# Fitting a minibinder to a Clostridium DUF6171 protein

Let's begin with a phenylalanine. It sits in a loop of our target, right beside a pair of cysteines, and several side chains of the starting binder gather around its ring. The target is a DUF6171 family protein from Clostridium, possibly just one domain of it, and the binder has 94 residues.

Here is the target: MDSSCKRCLIQDSINNKYYKTVLEYINSLDASIKTDDTTYKLRLSLCKECDFLINGICNQCGCFVEIRACKKDNYCPNINSKW

And here is the starting binder: SDELFEKFYEFAESKGYKKYRKKFEKALAAFRKALKQGKEAGRQALTQALLRFTGKERAAFTQSVMEFAEESGLLDNEILMVMRMAILESDLLQ

Backbone model:
């Protein structure tokens, strides 16, 4: 059985309990290191068009993109950077 | 010995991650040792081990944990929940 979800965020998963935990972790971050909501949503939309996104994880950096994309100083690690 | 972890390693190998098995075993050996002191100690030990993984190693480990919990009907398993919390914490610290 293959449960991988290509081009999916954690928030797209049926299991919202884990996403609530992700949100709590993001909300615990100092506001000064987080990007604005418009930039965050744009970054996530670009990740959803990327073949390296599987189960909410970028297979280049090994991070959940919902966490990585929220930090203003982070960047897409792809050779052809998406953001 | 713990059947959960042997099933996890077999699952990861079935997904093509056999080359990472030794790295996973080392990280999870530290995790299992620390778990004897409590879930918090286990989470911290695994978080630190994951910070030493390359991005591809982290991706393979994280994908394996997420898919194993889902496909085995173990999303509410407490040990796998602690493992998933360590993954989130290691991502926050990147």
């Amino acid at each position: 059985m293959d449960s991988s979800c290509k081009r999916c965020l954690i928030q797209d998963s049926i299991n919202n309990k884990y996403y609530k935990t992700v949100l709590e972790y993001i909300n615990s971050l100092d506001a000064s290191i987080k990007t604005d909501d418009t930039t965050y949503k744009l970054r996530l939309s670009l990740c959803k068009e990327c073949d390296f996104l599987i189960n909410g994880i970028c297979n280049q950096c090994g991070c959940f993109v919902e966490i990585r994309a929220c930090k203003k100083d982070n960047y897409c690690p792809n050779i052809n950077s998406k953001w | 010995s713990d059947e959960l972890f042997e099933k996890f390693y077999e699952f990861a190998e079935s997904k093509g991650y056999k080359k990472y098995r030794k790295k996973f075993e080392k990280a999870l050996a530290a995790f299992r040792k620390a778990l004897k002191q409590g879930k918090e100690a286990g989470r911290q030990a695994l978080t630190q081990a994951l910070l030493r993984f390359t991005g591809k190693e982290r991706a393979a480990f994280t994908q394996s944990v997420m898919e194993f919990a889902e496909e085995s009907g173990l999303l509410d398993n407490e040990i796998l929940m602690v493992m998933r919390m360590a993954i989130l914490e290691s991502d926050l610290l990147q």

Every structure and effect we discuss comes from computation, with nothing measured at the bench.

Our phenylalanine is the target's Phe64. Helix 4 of the binder runs along the loop that carries it, while helix 5 lies against the target's helical Tyr18, Thr21, Val22 and Tyr25. Each trial makes a swap in the current lead, the best design so far, and is judged against that lead.

## p.Glu67Ala

We open with p.Glu67Ala in helix 4, which is predicted to destabilize the complex greatly. The binder's glutamate hydrogen-bonds to the target's Asn55, whereas alanine holds no lasting contact. Binder Leu88 also loses touch with target Tyr18. Removing a polar anchor may let the binder shift, and we keep the starting design.

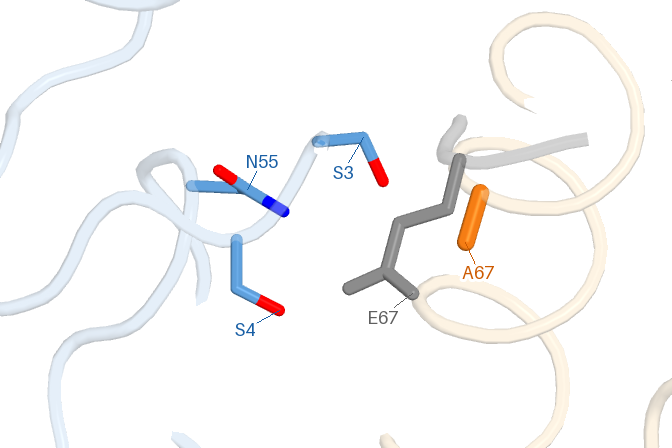
The p.Glu67Ala swap near target Ser3, Ser4 and Asn55, with the old side chain gray, the new one orange and target residues blue. Only one of the repeated predictions is pictured each time, with dashes for its possible hydrogen bonds; the text follows the consensus of the predictions, so the two can differ.

## p.Arg84Phe

In helix 5, p.Arg84Phe is predicted to stabilize the complex. Arginine rests against the target's Tyr18 alone; phenylalanine keeps that neighbor and adds Thr21, Val22 and Phe64. This is a largely nonpolar patch, so a ring plausibly suits it better than a charged, flexible chain.

The fit changes elsewhere too. Binder Ala69 and Leu75 reach target Tyr18, and binder Met66 reaches Tyr19, while helix 4 gives up some contacts with target Ser3, Ile54 and Asn59. This design becomes the current lead.

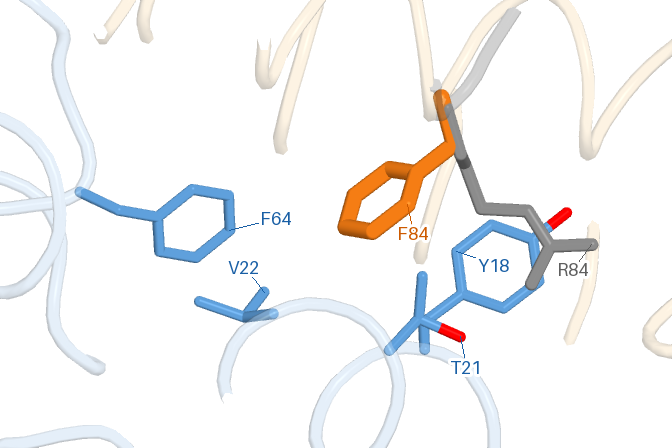
The p.Arg84Phe swap among target Tyr18, Thr21, Val22 and Phe64, with the old binder laid onto the new pose.

## p.Asp91Asn

Further along helix 5 comes p.Asp91Asn, and the prediction is a more stable complex. Both side chains lie against target Cys63 and Ile67, and both residues hydrogen-bond to the backbone of Phe64, so the contacts don't explain the gain. Perhaps a neutral amide is cheaper to bury here than a carboxylate. The current lead now carries Phe84 and Asn91.

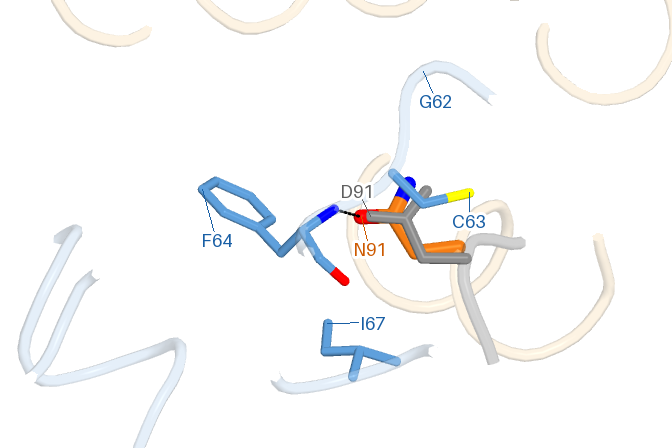
The p.Asp91Asn swap beside target Gly62, Cys63, Phe64 and Ile67.

## p.Leu92Gln

Next door, p.Leu92Gln leaves predicted stability essentially unchanged. Like leucine, glutamine touches the target's Tyr25, Leu29 and Lys71 and bonds to Lys71 through its backbone. It adds another hydrogen bond to that lysine, while binder Met85 loses target Tyr25. These changes may offset one another, and leucine stays.

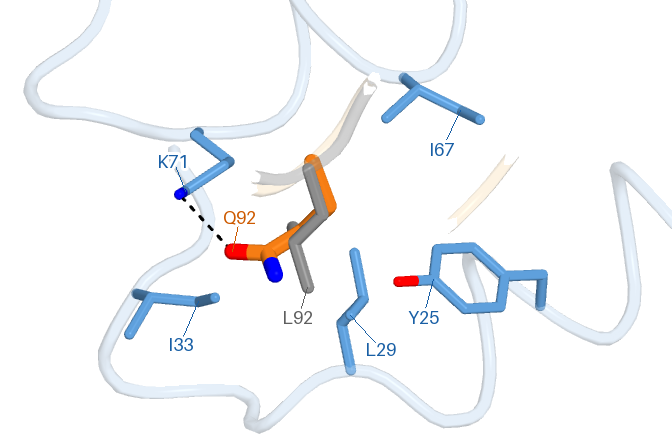
The p.Leu92Gln swap with target Tyr25, Leu29, Ile33, Ile67 and Lys71.

## p.Leu88Val

The swap p.Leu88Val, also in helix 5, is predicted to destabilize the complex. Leucine nestles among the target's Val22, Tyr25, Phe64 and Ile67. Valine retains Tyr25 and Ile67 but falls short of the others, and binder Met85 and Leu92 each lose some packing too. Both side chains are hydrophobic, so reach is probably what matters. We keep leucine.

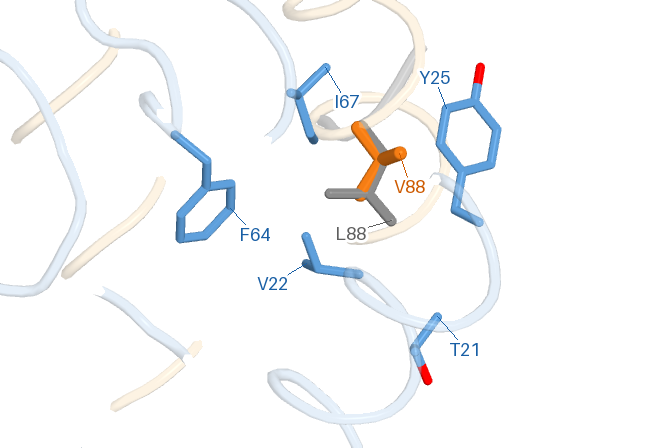
The p.Leu88Val swap amid target Thr21, Val22, Tyr25, Phe64 and Ile67.

## p.Phe84Val

With p.Phe84Val, the predicted result is a far less stable complex. Where the ring spans target Tyr18, Thr21, Val22 and Phe64, valine only grazes Thr21. The salt bridge from binder Asp76 to target Lys17 also goes, and new contacts from binder Glu70, Leu92 and Gln94 don't compensate. Nonpolar character alone seems insufficient, and phenylalanine stays.

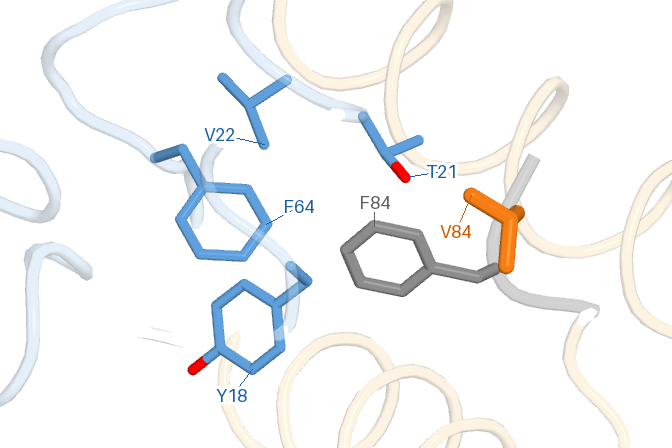
The p.Phe84Val swap facing target Tyr18, Thr21, Val22 and Phe64.

## p.Asn91Trp

Now take p.Asn91Trp, which is predicted to destabilize the complex severely. Tryptophan still touches target Cys63, but it leaves Ile67 and trades the hydrogen bond to the Phe64 backbone for one to the Gly62 backbone. Binder Arg58 loses its hold on target Cys61 and Gly62, although helix 4 gains hydrogen bonds elsewhere. The bulky indole probably crowds this loop, so we retain asparagine.

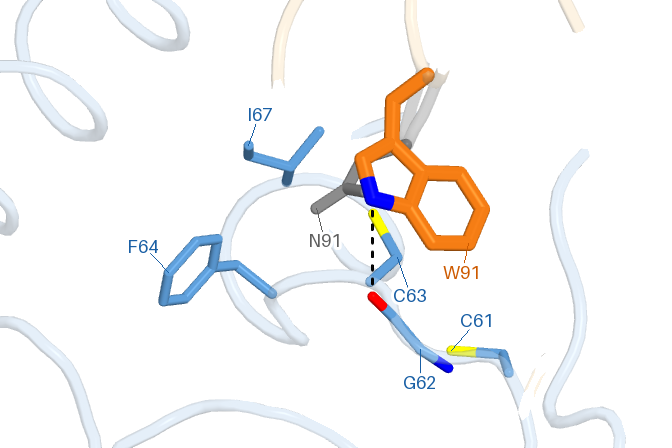
The p.Asn91Trp swap alongside target Cys61, Gly62, Cys63, Phe64 and Ile67.

## p.Phe84Gly

A large predicted destabilization follows from p.Phe84Gly. With no side chain, the position merely brushes target Tyr18 and abandons Thr21, Val22 and Phe64. Binder Ala69, Leu75 and Asp76 lose contacts as well. Glycine presumably leaves a hollow in the interface and may also loosen helix 5. The current lead stands.

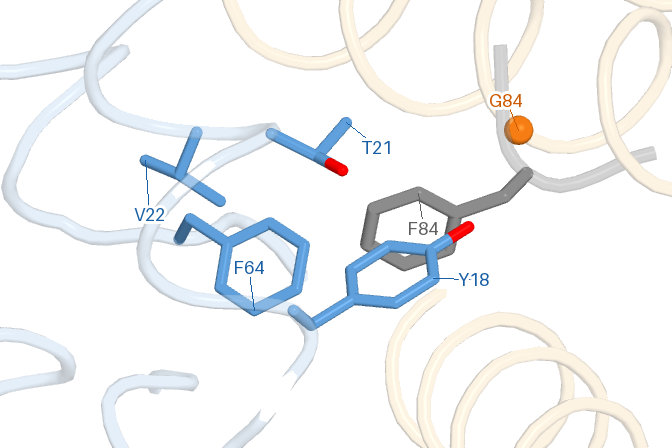
The p.Phe84Gly swap opposite target Tyr18, Thr21, Val22 and Phe64.

## p.Phe84Lys

At the same position, p.Phe84Lys is predicted to destabilize the complex. Lysine lies against target Tyr18 and hydrogen-bonds to it, but misses Thr21, Val22 and Phe64, much as arginine does. Binder Glu70 gains a salt bridge to target Lys17, while binder Ala69 and Leu75 lose their packing. A long chain apparently recovers only part of what the ring supplies, and we keep the ring.

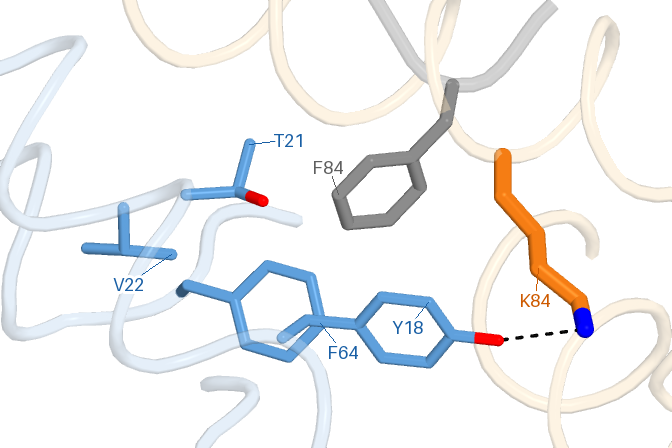
The p.Phe84Lys swap next to target Tyr18, Thr21, Val22 and Phe64.

## p.Leu92Thr

For p.Leu92Thr, the complex is predicted to be about as stable as before. Threonine gives up leucine's packing with target Tyr25, Leu29 and Lys71, but hydrogen-bonds to Tyr25. The backbone bond to Lys71 survives, as it does with glutamine, which may be why this position near the binder's end is so tolerant. Leucine remains.

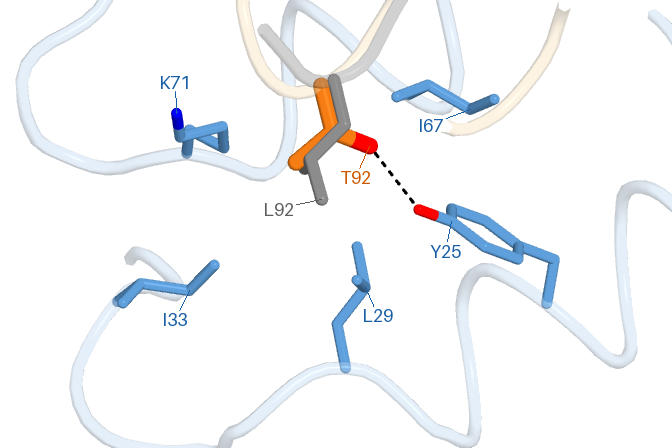
The p.Leu92Thr swap near target Tyr25, Leu29, Ile33, Ile67 and Lys71.

## p.Ala69Ser

Back in helix 4, p.Ala69Ser lowers the predicted stability of the complex. Alanine's methyl sits against target Tyr18, whereas serine only skims Tyr18 and Lys17. Binder Leu75 lets go of target Asn16 and Tyr18, and the Asp76 salt bridge disappears. A hydroxyl may be unwelcome in this nonpolar corner, unsettling the adjoining binder loop. Alanine stays.

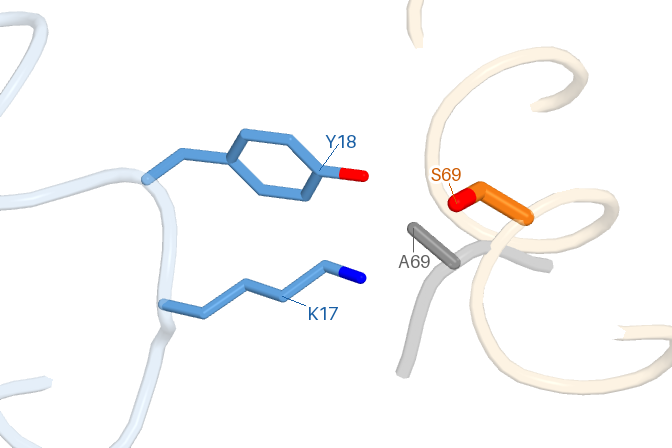
The p.Ala69Ser swap beside target Lys17 and Tyr18.

## p.Leu80Ile

In helix 5, p.Leu80Ile is predicted to destabilize the complex. Either side chain only just reaches target Tyr18, so direct contact offers no explanation. The losses are elsewhere: binder Ala69 with target Tyr18, Leu75 with Asn16, and Asp76 with Lys17. Isoleucine's branch near the backbone may disturb the binder's own packing, and the swap is dropped.

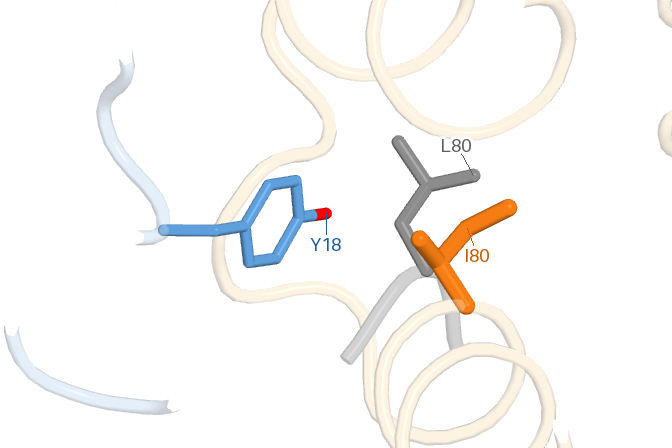
The p.Leu80Ile swap near target Tyr18.

## p.Glu71Asp

What about p.Glu71Asp in helix 4? It has no appreciable effect on predicted stability. In the current lead, this binder glutamate has no persistent target partner, and neither does aspartate. Binder Leu75 slips away from target Asn16, apparently at little cost. We stay with glutamate.

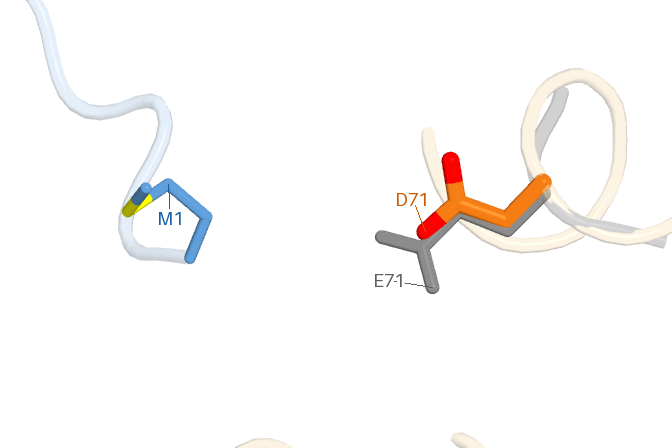
The p.Glu71Asp swap with target Met1.

## p.Gly55Ala

Earlier in that helix, p.Gly55Ala comes out neutral for predicted stability. The binder's glycine hovers by the target loop from Asn59 to Gly62, and alanine settles against Gln60 and Cys61. Binder Lys56 and Ala59 also reach target Asn59, and binder Arg58 bonds to the Gly62 backbone. Notice that added contacts need not bring a predicted gain. The current lead is unchanged.

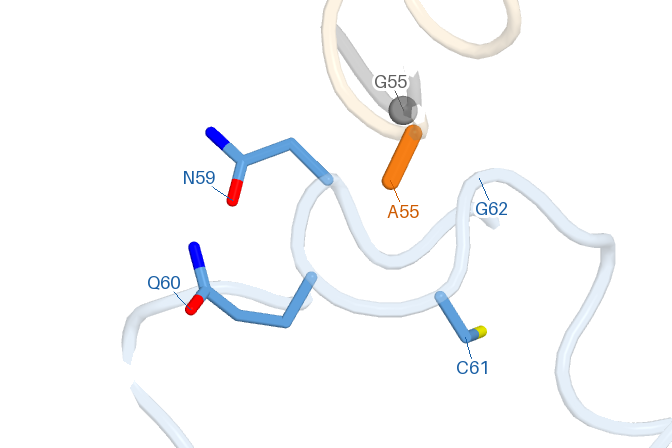
The p.Gly55Ala swap along target Asn59, Gln60, Cys61 and Gly62.

## p.Asp2Glu

Over in helix 1, p.Asp2Glu neither stabilizes nor destabilizes the modelled complex to any clear degree. Neither residue engages the target and the charge is preserved, so the interface has little reason to respond. Aspartate is retained.

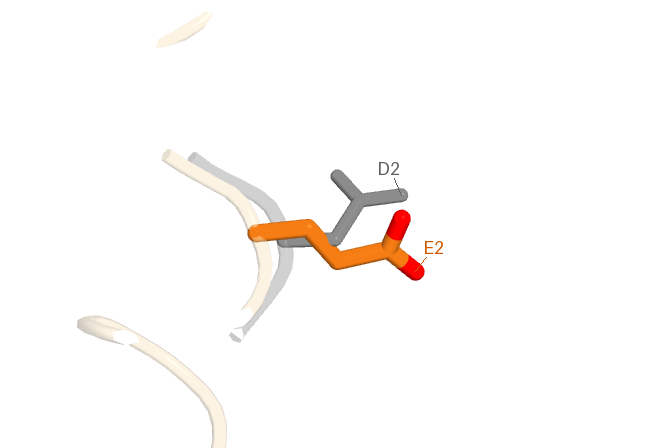
The p.Asp2Glu swap, with no target residue close enough to draw.

## p.Leu75Gly

In the loop between helices 4 and 5, p.Leu75Gly is predicted to destabilize the complex. Leucine leans on target Asn16 and Tyr18, and glycine keeps neither. Since p.Glu71Asp loses the Asn16 contact with little effect, the likelier costs are exposing Tyr18 and making the loop more flexible. We keep leucine.

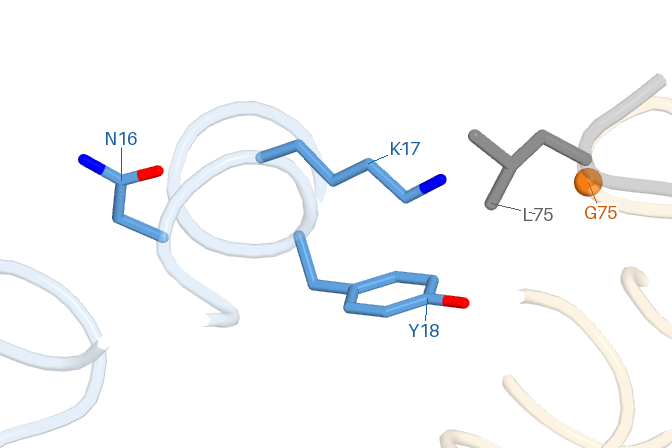
The p.Leu75Gly swap by target Asn16, Lys17 and Tyr18.

## p.Gln63Leu

With p.Gln63Leu in helix 4, predicted stability holds roughly level. The binder's glutamine touches target Asn55, and leucine adds Ile57. Glutamine's hydrogen bonds from the starting design are already absent in the current lead, so there may be little polar contact to forfeit. The swap is not carried forward.

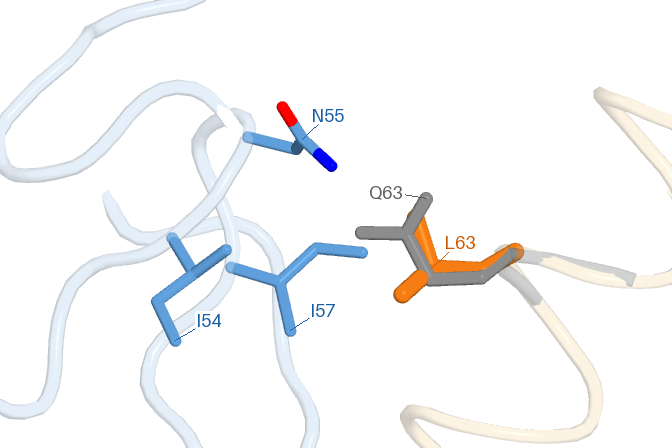
The p.Gln63Leu swap near target Ile54, Asn55 and Ile57.

## What this target wants

The best design combines p.Arg84Phe and p.Asp91Asn. It is predicted to form a far more stable complex than the starting binder, and its interface is modelled with confidence.

Here is its sequence: SDELFEKFYEFAESKGYKKYRKKFEKALAAFRKALKQGKEAGRQALTQALLRFTGKERAAFTQSVMEFAEESGLLDNEILMVMFMAILESNLLQ

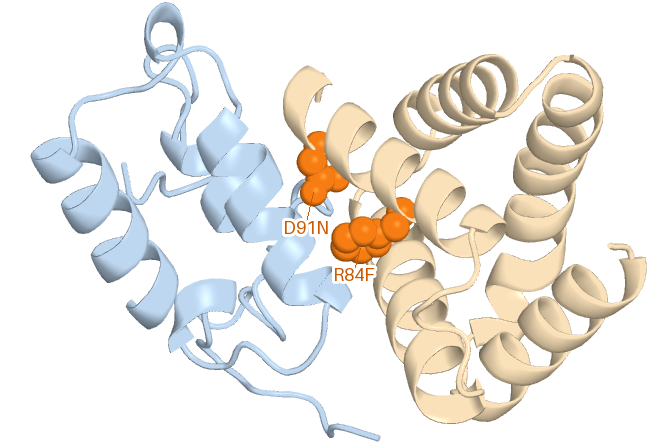
The whole final complex, with the target pale blue, the binder pale orange and the side chains that differ from the start as orange spheres.

So what do the predictions favor? Above all, they favor filling the nonpolar surface between the target's Tyr18, Val22, Tyr25 and Phe64. That calls for a broad aromatic ring at binder position 84 and a hydrophobe with leucine's reach at 88. At binder position 91, they favor a compact, neutral amide that can hydrogen-bond to the target's Phe64 backbone.

Around the target's Tyr18, they favor the binder's small, nonpolar Ala69 and its Leu75, with Leu80 probably supporting them. Binder Glu67 is worth keeping too, although it is tested only in the starting design and its bond to target Asn55 is absent from the final model. Binder positions 2, 55, 63, 71 and 92 tolerate the swaps tried, without a clear gain.

The things to avoid in the binder are a small or positively charged residue at 84, a shorter one at 88, a bulky ring at 91, a hydroxyl at 69, and trimming 67 or 75. Even moving a branch, as isoleucine does at 80, can carry a predicted cost.